Minibinder design against TrmO

The target was tRNA (N6-threonylcarbamoyladenosine(37)-N6)-methyltransferase TrmO.

Target sequence: MTEPHDRAGNTADFTLRPIGVVRASPYRAQGDAPRQGRSAPTVVTEIEVFERYREGLGTLDGISHIHVLLWFDRANRDSLIAHPPHRGGEARPVFCTRSPSRPNPIGLNLAEVLSLRDGVITVAGMDAFEETPVLDIKPYVPSIDCIPDARDILSERPAPATGQ

Starting binder sequence: GETVTVYVIVWMLNENGKAVMGLAWPVDVPADDSFTEDDLIEIGIEYAAEDVDPEKYDSLELSFVIKVGDEIEIIDVPVKRDGDKYVPVDEQ

Modelled complex:
């Protein structure tokens, strides 16, 4: 029996309760180029929120984008080094990357809400296998979440501001 | 010309009618009455014919998601393979 307020950093394991699951999106249709004059397609997926949690969705009125927290149940949990592809697979400390293989393989996805019907959210911009557990959903709030001056670790450096 | 963005969604269905993959295109269309539901269906069928492997999927569902402010209208159109093209089921 542990003390209720033992916060010395040796926290007992705890249980997460998925609220839903990814449906209808096992993979992207990679290599299907659009015809000339059309935008390239994006993969849409469905998030099924389990009935016991559906009250927590309400209607999503006024919410165009959501953070979706996923559990990547097939990930390697033993690595503290990642090889992100944008720099040719250069080794980097895992917490300096967004790689799914990490001690707690929580996926952090920003997705556009296309629709909500019967506890199923259709979203664009989320790339996850069918049956991936959904841990949580939070609204994207630009006044909280957007930091437009933050350095972008994924982009080529823009032209130096001194020449502007 | 004012426009509205419609997501044209092609859902690929398995033999049990369950969606197993979806592709979406954002399409800007006129916001007025000159652009009809039949025009949307024609676009969806064209995209399905060009981007879906007909040897894998006999049935699709087209979904058109129209967002105007906070309002969302969804139009669902089942389509079925008819030879080398897809046609709406309601026209069978």
């Amino acid at each position: 029996m542990t003390e209720p307020h033992d916060r010395a950093g040796n926290t007992a394991d705890f249980t997460l309760r998925p609220i839903g699951v990814v449906r209808a999106s096992p993979y992207r249709a990679q290599g299907d180029a659009p015809r000339q004059g059309r935008s390239a397609p994006t993969v849409v997926t469905e998030i099924e929120v389990f009935e016991r949690y559906r009250e927590g969705l309400g209607t999503l009125d006024g919410i165009s984008h959501i953070h979706v927290l996923l559990w990547f149940d097939r990930a390697n949990r033993d690595s503290l080094i990642a090889h992100p592809p944008h720099r040719g697979g250069e080794a980097r400390p895992v917490f300096c990357t967004r790689s799914p293989s990490r001690p707690n393989p929580i996926g952090l996805n920003l997705a556009e809400v296309l629709s909500l019907r019967d506890g199923v959210i259709t979203v664009a911009g989320m790339d996850a296998f069918e049956e991936t557990p959904v841990l949580d959903i939070k609204p994207y709030v630009p006044s909280i979440d957007c930091i437009p001056d933050a350095r972008d670790i994924l982009s080529e450096r823009p032209a130096p501001a001194t020449g502007q | 010309g004012e426009t509205v963005t419609v997501y044209v969604i092609v859902w690929m269905l398995n033999e049990n009618g369950k969606a197993v993959m979806g592709l979406a295109w954002p399409v800007d269309v006129p916001a007025d009455d000159s652009f009809t539901e039949d025009d949307l269906i024609e676009i969806g069928i064209e995209y399905a014919a060009e981007d879906v492997d007909p040897e894998k999927y006999d049935s699709l569902e087209l979904s058109f998601v129209i967002k105007v402010g906070d309002e969302i209208e969804i139009i669902d159109v089942p389509v079925k393979r008819d030879g080398d093209k897809y046609v709406p089921v309601d026209e069978q």

Nothing was measured in the lab, and every structure and outcome here was a computed prediction.

Round 1. Introducing A24->L into the binder's second strand was predicted to weaken binding. Binder A24 had formed a backbone hydrogen bond with target T42, helping to pair a strand from each protein. With leucine there, the complex could not be modelled with confidence. Leucine has the same backbone groups, so its bulk was the likely problem, as a side chain at a strand junction may have little room. The starting design remained the baseline.

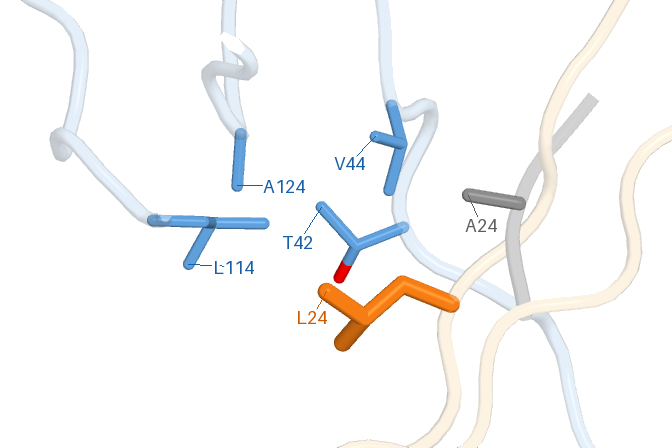
Binder replacement A24->L near target T42, V44 and L114, with the old side chain in gray, the new one in orange and target residues in blue. These views use one predicted model apiece and draw its polar contacts as dashes; the discussion ignores those that don't recur across predictions.

Round 2. The binder bearing E46->K in its first helix was predicted to engage the target about as tightly as the baseline did. Binder E46 had made a salt bridge with R38 in a target loop, whereas the lysine found no lasting partner. That even a charge reversal was tolerated suggested the bridge contributed little, as is common for ion pairs open to water. The replacement was not kept.

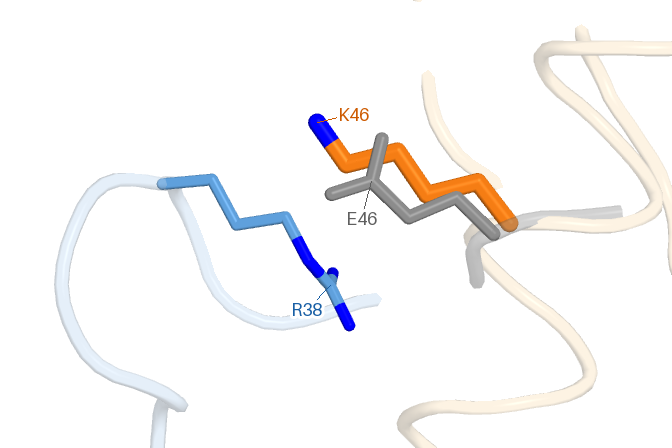
Binder replacement E46->K, shown with target R38.

Round 3. When A19->K was introduced into a binder loop, the predicted complex was tighter. The alanine had only grazed target A24. The longer, positively charged lysine reached target E46, on the same strand as T42, and formed a salt bridge. This new pairing probably explained the gain, which came despite binder I74 losing contact with target S115. The K19 design became the baseline.

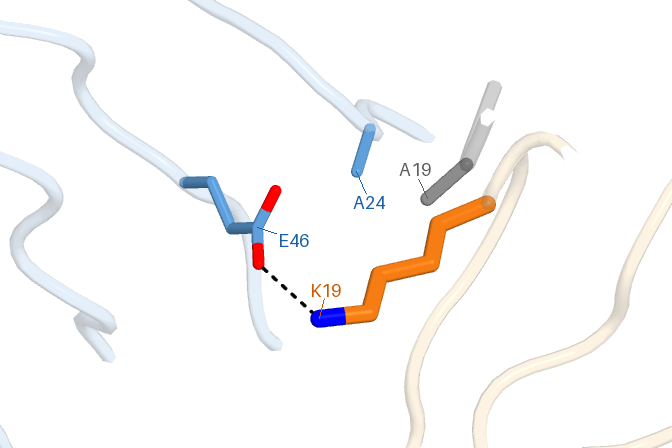
Binder replacement A19->K, shown with target A24 and E46.

Round 4. The predicted affinity conferred by K19->Q trailed that of the baseline. Glutamine is long and polar but uncharged, and in place of the salt bridge it only brushed target A24 and E46. The bridge from binder E46 to target R38 also disappeared, although round 2 had suggested that it was dispensable. The missing positive charge at position 19 was the likelier cause, and K19 stayed.

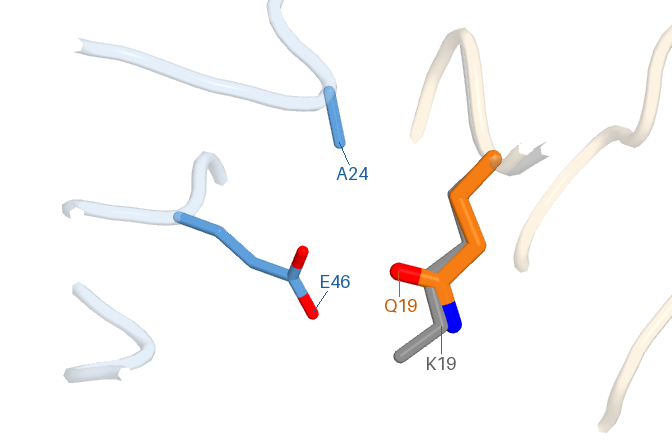
Binder replacement K19->Q, shown with target A24 and E46.

Round 5. Placing I9->Y in the binder's first strand was predicted to weaken binding greatly. The isoleucine had made only glancing contact with target V44, L114 and T122, and the tyrosine variant gave no reliable model of the complex. Light contact evidently did not guarantee spare room. A rigid ring with a polar tip may have crowded this largely nonpolar patch and held the strands apart. I9 was retained.

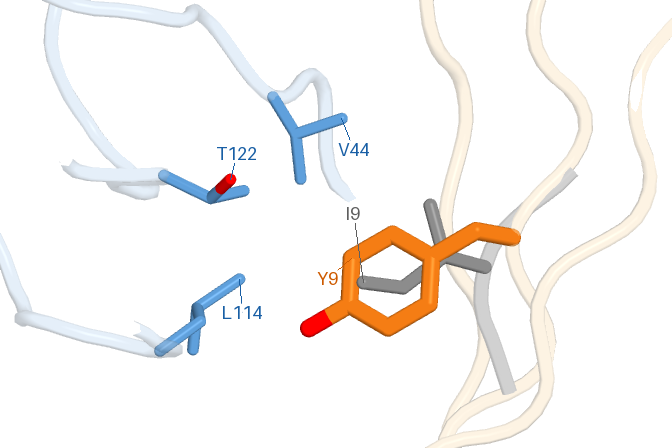
Binder replacement I9->Y, shown with target V44, L114 and T122.

Round 6. The binder bearing K19->N was predicted to hold the target less tightly than the baseline did. Asparagine still lay against target E46 and hydrogen-bonded to it, but could not form a salt bridge. Two other bridges were lost, from binder K18 to target E130 and from binder E46 to target R38. Together with round 4, this suggested that a neutral amide was a poor substitute for the lysine's charge. The baseline was unchanged.

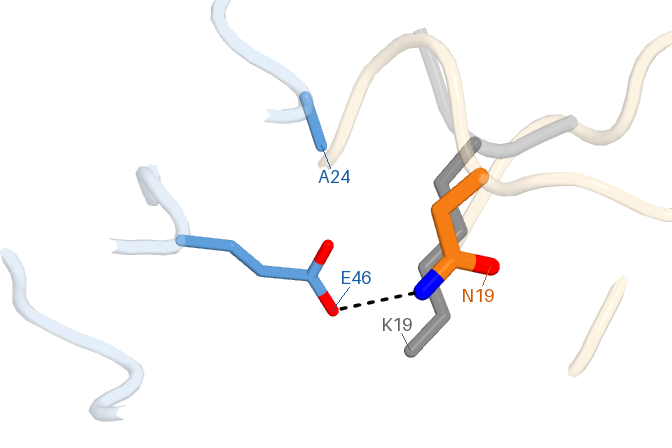
Binder replacement K19->N, shown with target A24 and E46.

Round 7. With Y7->L in the binder's first strand, the predicted strength of the complex was essentially no different. The tyrosine had hydrogen-bonded to target E112 and rested against target L114. Leucine gave up the hydrogen bond but kept the nonpolar contact, which implied that the bond to E112 added little. The replacement was not carried forward.

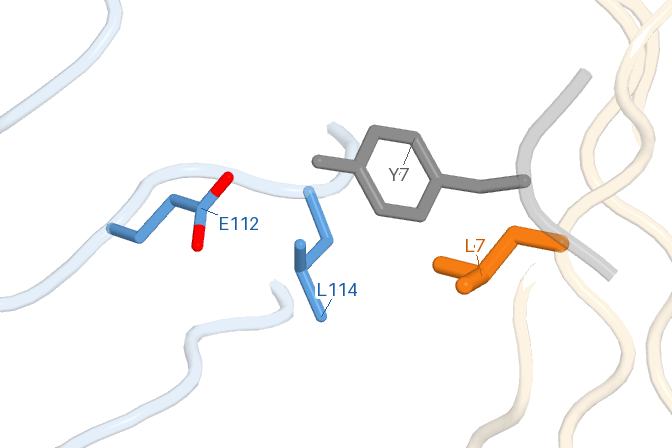
Binder replacement Y7->L, shown with target E112 and L114.

Round 8. The predicted affinity conferred by E50->F, in the binder's first helix, exceeded that of the baseline. The glutamate had formed a salt bridge with target R38, while the phenylalanine made no persistent contact with the target, so the contacts did not explain the gain. As in round 2, an acidic partner for R38 could be given up without a predicted penalty. F50 joined K19 in the new baseline.

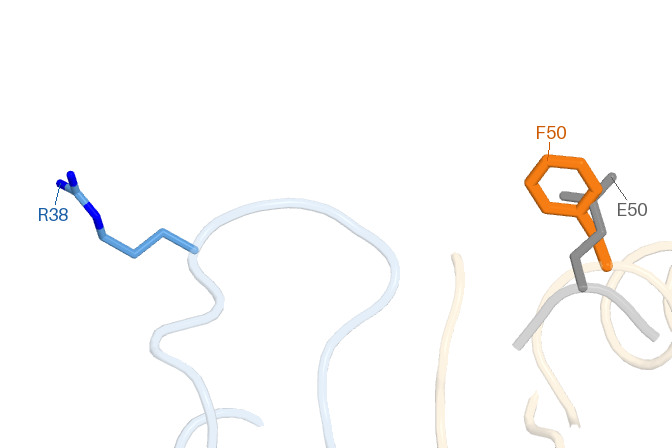
Binder replacement E50->F, shown with target R38.

Round 9. Introducing Y7->N + M21->F + D76->E, one in each of the binder's first, second and fourth strands, was predicted to weaken binding. N7 lost the hydrogen bond to target E112 and scarcely reached target L114. F21 kept the methionine's contact with target P26 and added S25, while E76 preserved the salt bridge to target R117. New hydrogen bonds appeared between the backbones of binder V20 and target S25, and between binder Y57 and target D32, yet the design still fared worse. Poorer coverage of L114 was a plausible cause, but no replacement could be singled out. All three were dropped.

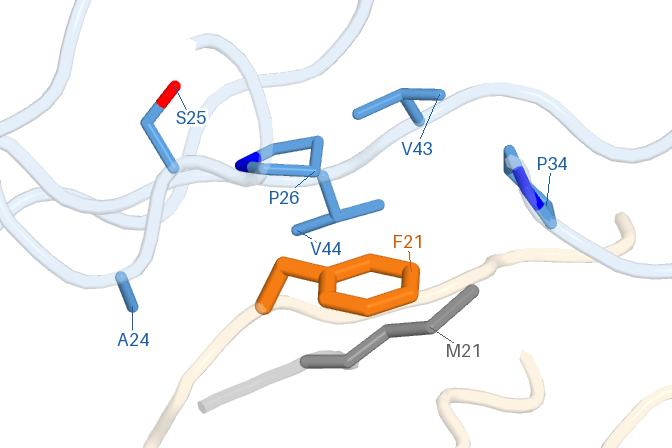
Binder replacement M21->F, shown with target residues including S25, P26, V43 and V44.

Round 10. The binder bearing K19->M was predicted to engage the target far less tightly than the baseline did. In that baseline, the lysine lay along target A24 and bridged to target E46. Methionine offered a similar long, flexible chain without the charge, and no dependable bound arrangement emerged. Since alanine, glutamine and asparagine had also fared worse than lysine, the positive charge appeared to be what mattered. K19 was kept.

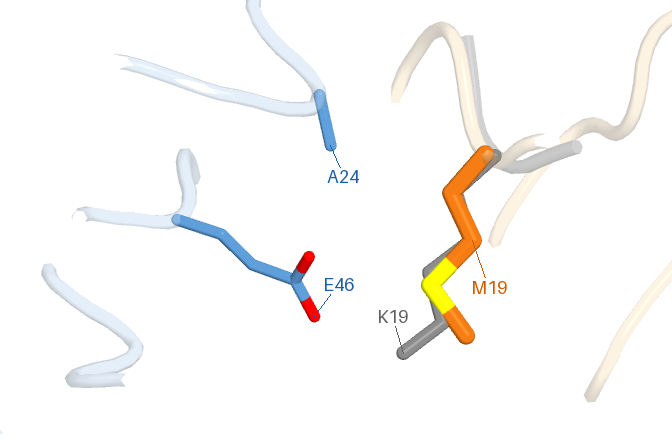
Binder replacement K19->M, shown with target A24 and E46.

Round 11. When A24->V was introduced into the binder, the predicted complex was much weaker. Valine preserved the backbone hydrogen bond to target T42 and added side-chain contacts with target T42, V44 and L114. Binder K67 also gained contact with target L114 and hydrogen bonds to the backbone of target V113 and L114, while binder W11 lost touch with target T122. The branched side chain may have shifted how the sheets met in this baseline, though the contacts did not readily account for so large a drop. The alanine stayed.

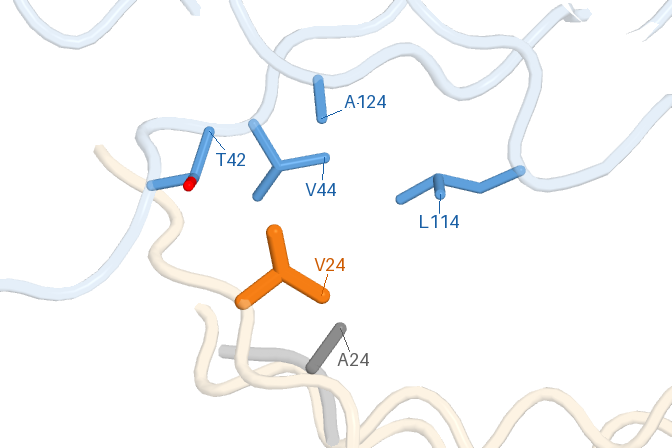
Binder replacement A24->V, shown with target T42, V44 and L114.

Round 12. The predicted affinity conferred by Y7->H roughly equalled that of the baseline. Like leucine in round 7, histidine stayed against target L114 and lost the hydrogen bond to target E112. The position seemed to accept quite different side chains as long as they covered L114. The baseline did not change.

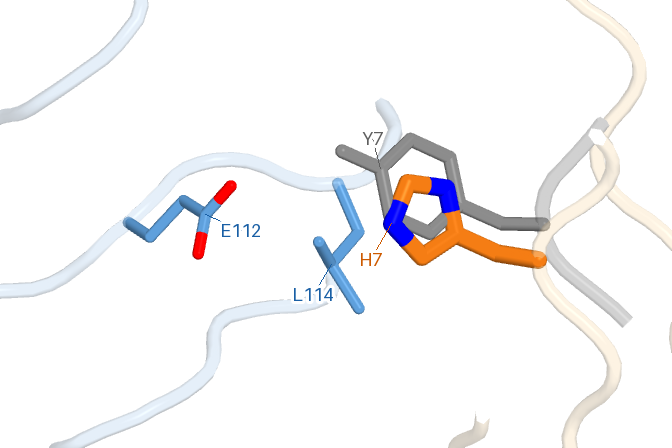
Binder replacement Y7->H, shown with target E112 and L114.

Round 13. Introducing Y7->H + L23->Y + I72->T was predicted to improve binding. H7 behaved as in round 12, and position 72, in the binder's fourth strand, had no regular contact with the target before or after. In the second strand, Y23 kept the leucine's contacts with target P41 and V43, reached G37, and hydrogen-bonded to the backbone of target R35 and G37. Tyrosine suited this spot chemically, with a ring for the nonpolar surface and a hydroxyl for the loop's exposed backbone. Elsewhere, binder A24 gained contact with target V44, binder F50 with target S39, and binder D51 with target G37. Y23 was the likeliest source of the gain, but it was not separated from the other replacements. All three entered the baseline.

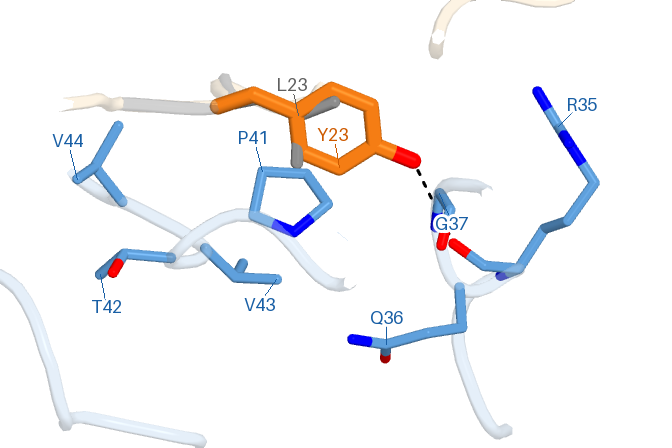
Binder replacement L23->Y, shown with target residues including R35, G37, P41 and V43.

Round 14. The binder bearing A24->V + F50->Y + D76->W was predicted to bind far less tightly than the baseline did. V24 again touched target T42, V44 and L114, and Y50 lay against target R38 and S39 as F50 had. W76 rested on target R117 but could not replace the aspartate's salt bridge. Binder I9 gained contact with target L114, and binder K67 a hydrogen bond to the backbone of target V113. Binder W11, V65 and I74 lost their contacts with target T122, S115 and R117, respectively. Disruption around R117 may have contributed, but the effects could not be disentangled. The set was discarded.

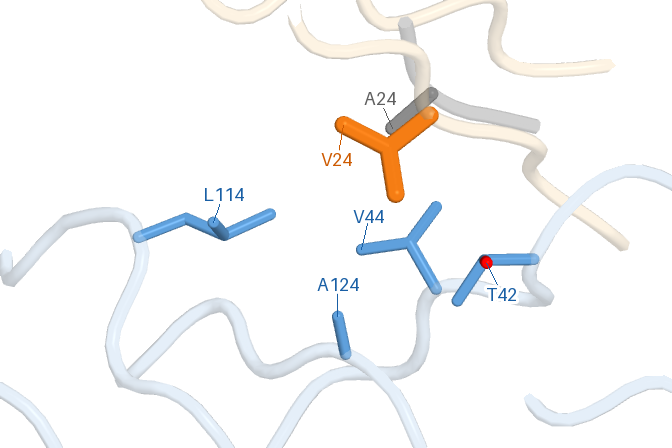
Binder replacement A24->V, one of three made together, shown with target T42, V44 and L114.

Round 15. When A24->V + V27->I + D51->N was introduced, the predicted complex was about as tight as the baseline. V24 made the same contacts as before, and position 27, in the second strand, stayed clear of the target. In the first helix, D51 had touched target G37 and P41 and hydrogen-bonded to the S39 side chain and the backbone of R38 and S39. N51 traded all of this for a hydrogen bond to target R35. Binder W11 lost target T122, binder F50 lost target R38, and binder Y23 lost its bond to target G37. The contacts did not explain why these losses cost so little. None of the replacements was kept.

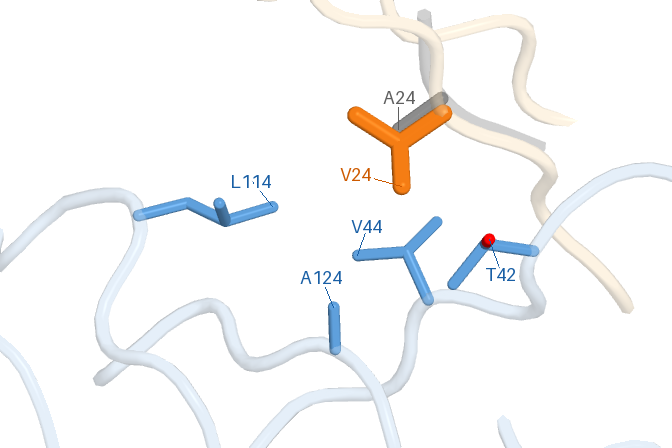
Binder replacement A24->V, made alongside V27->I and D51->N, shown with target T42, V44 and L114.

Round 16. The predicted affinity conferred by A24->V alone was about equal to that of the baseline. Valine kept the backbone bond to target T42 and the contact with V44, and added side-chain contacts with target T42 and L114, while binder Y23 lost target V43. Unlike in round 11, binder W11 held on to target T122, although round 15 showed that this contact could be lost without a clear penalty. The cost of valine apparently depended on the surrounding sequence. Its neutrality here also suggested that the drop in round 14 involved F50->Y or D76->W, alone or in combination. A24 was retained.

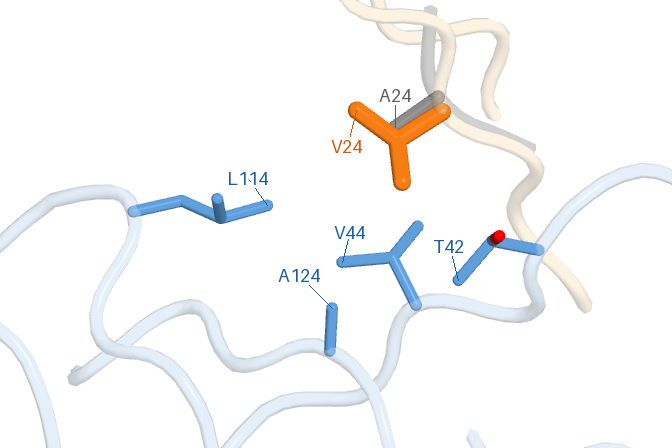
Binder replacement A24->V on its own, shown with target T42, V44 and L114.

The best design was the baseline from round 13, carrying Y7->H + A19->K + L23->Y + E50->F + I72->T. Its interface was modelled with confidence, and its predicted binding was far better than that of the starting design.

Final binder sequence: GETVTVHVIVWMLNENGKKVMGYAWPVDVPADDSFTEDDLIEIGIEYAAFDVDPEKYDSLELSFVIKVGDETEIIDVPVKRDGDKYVPVDEQ

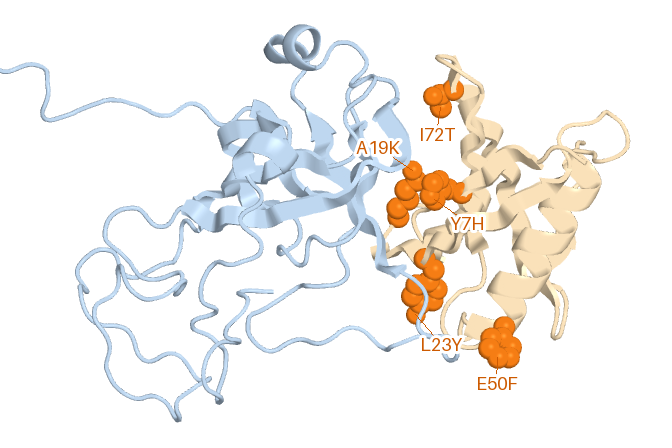
The whole final complex, with the target in pale blue, the binder in pale orange and the side chains that differ from the start as orange spheres.

Overall, the predictions favored a binder that paired a strand with the target's, through backbone hydrogen bonds from binder G22 and A24 to target V44 and T42. Alanine was the safest choice at binder position 24, where leucine hurt and valine was neutral at best. Nearby, they favored isoleucine over tyrosine at binder position 9. Binder W11 covered target A24, V44, T45, E46 and T122 in the best design, though it was never varied.

The clearest side-chain preference was for a positive charge at binder position 19, facing target E46, where every neutral residue tried fared worse. At the target loop from R35 to P41, the favored design offered nonpolar surface and hydrogen-bonding groups through binder Y23, F50 and D51. Salt bridges to target R38 appeared unnecessary, and D51 could be exchanged in one combination.

On the other side of the interface, tyrosine, leucine and histidine at binder position 7 all served to cover target L114, and an acidic residue at binder position 76 paired with target R117. Giving up either feature coincided with weaker predicted binding, though only in combined replacements. Above all, the predictions argued against removing the charge at binder position 19 and against adding bulk where the strands met, even when it created more contacts.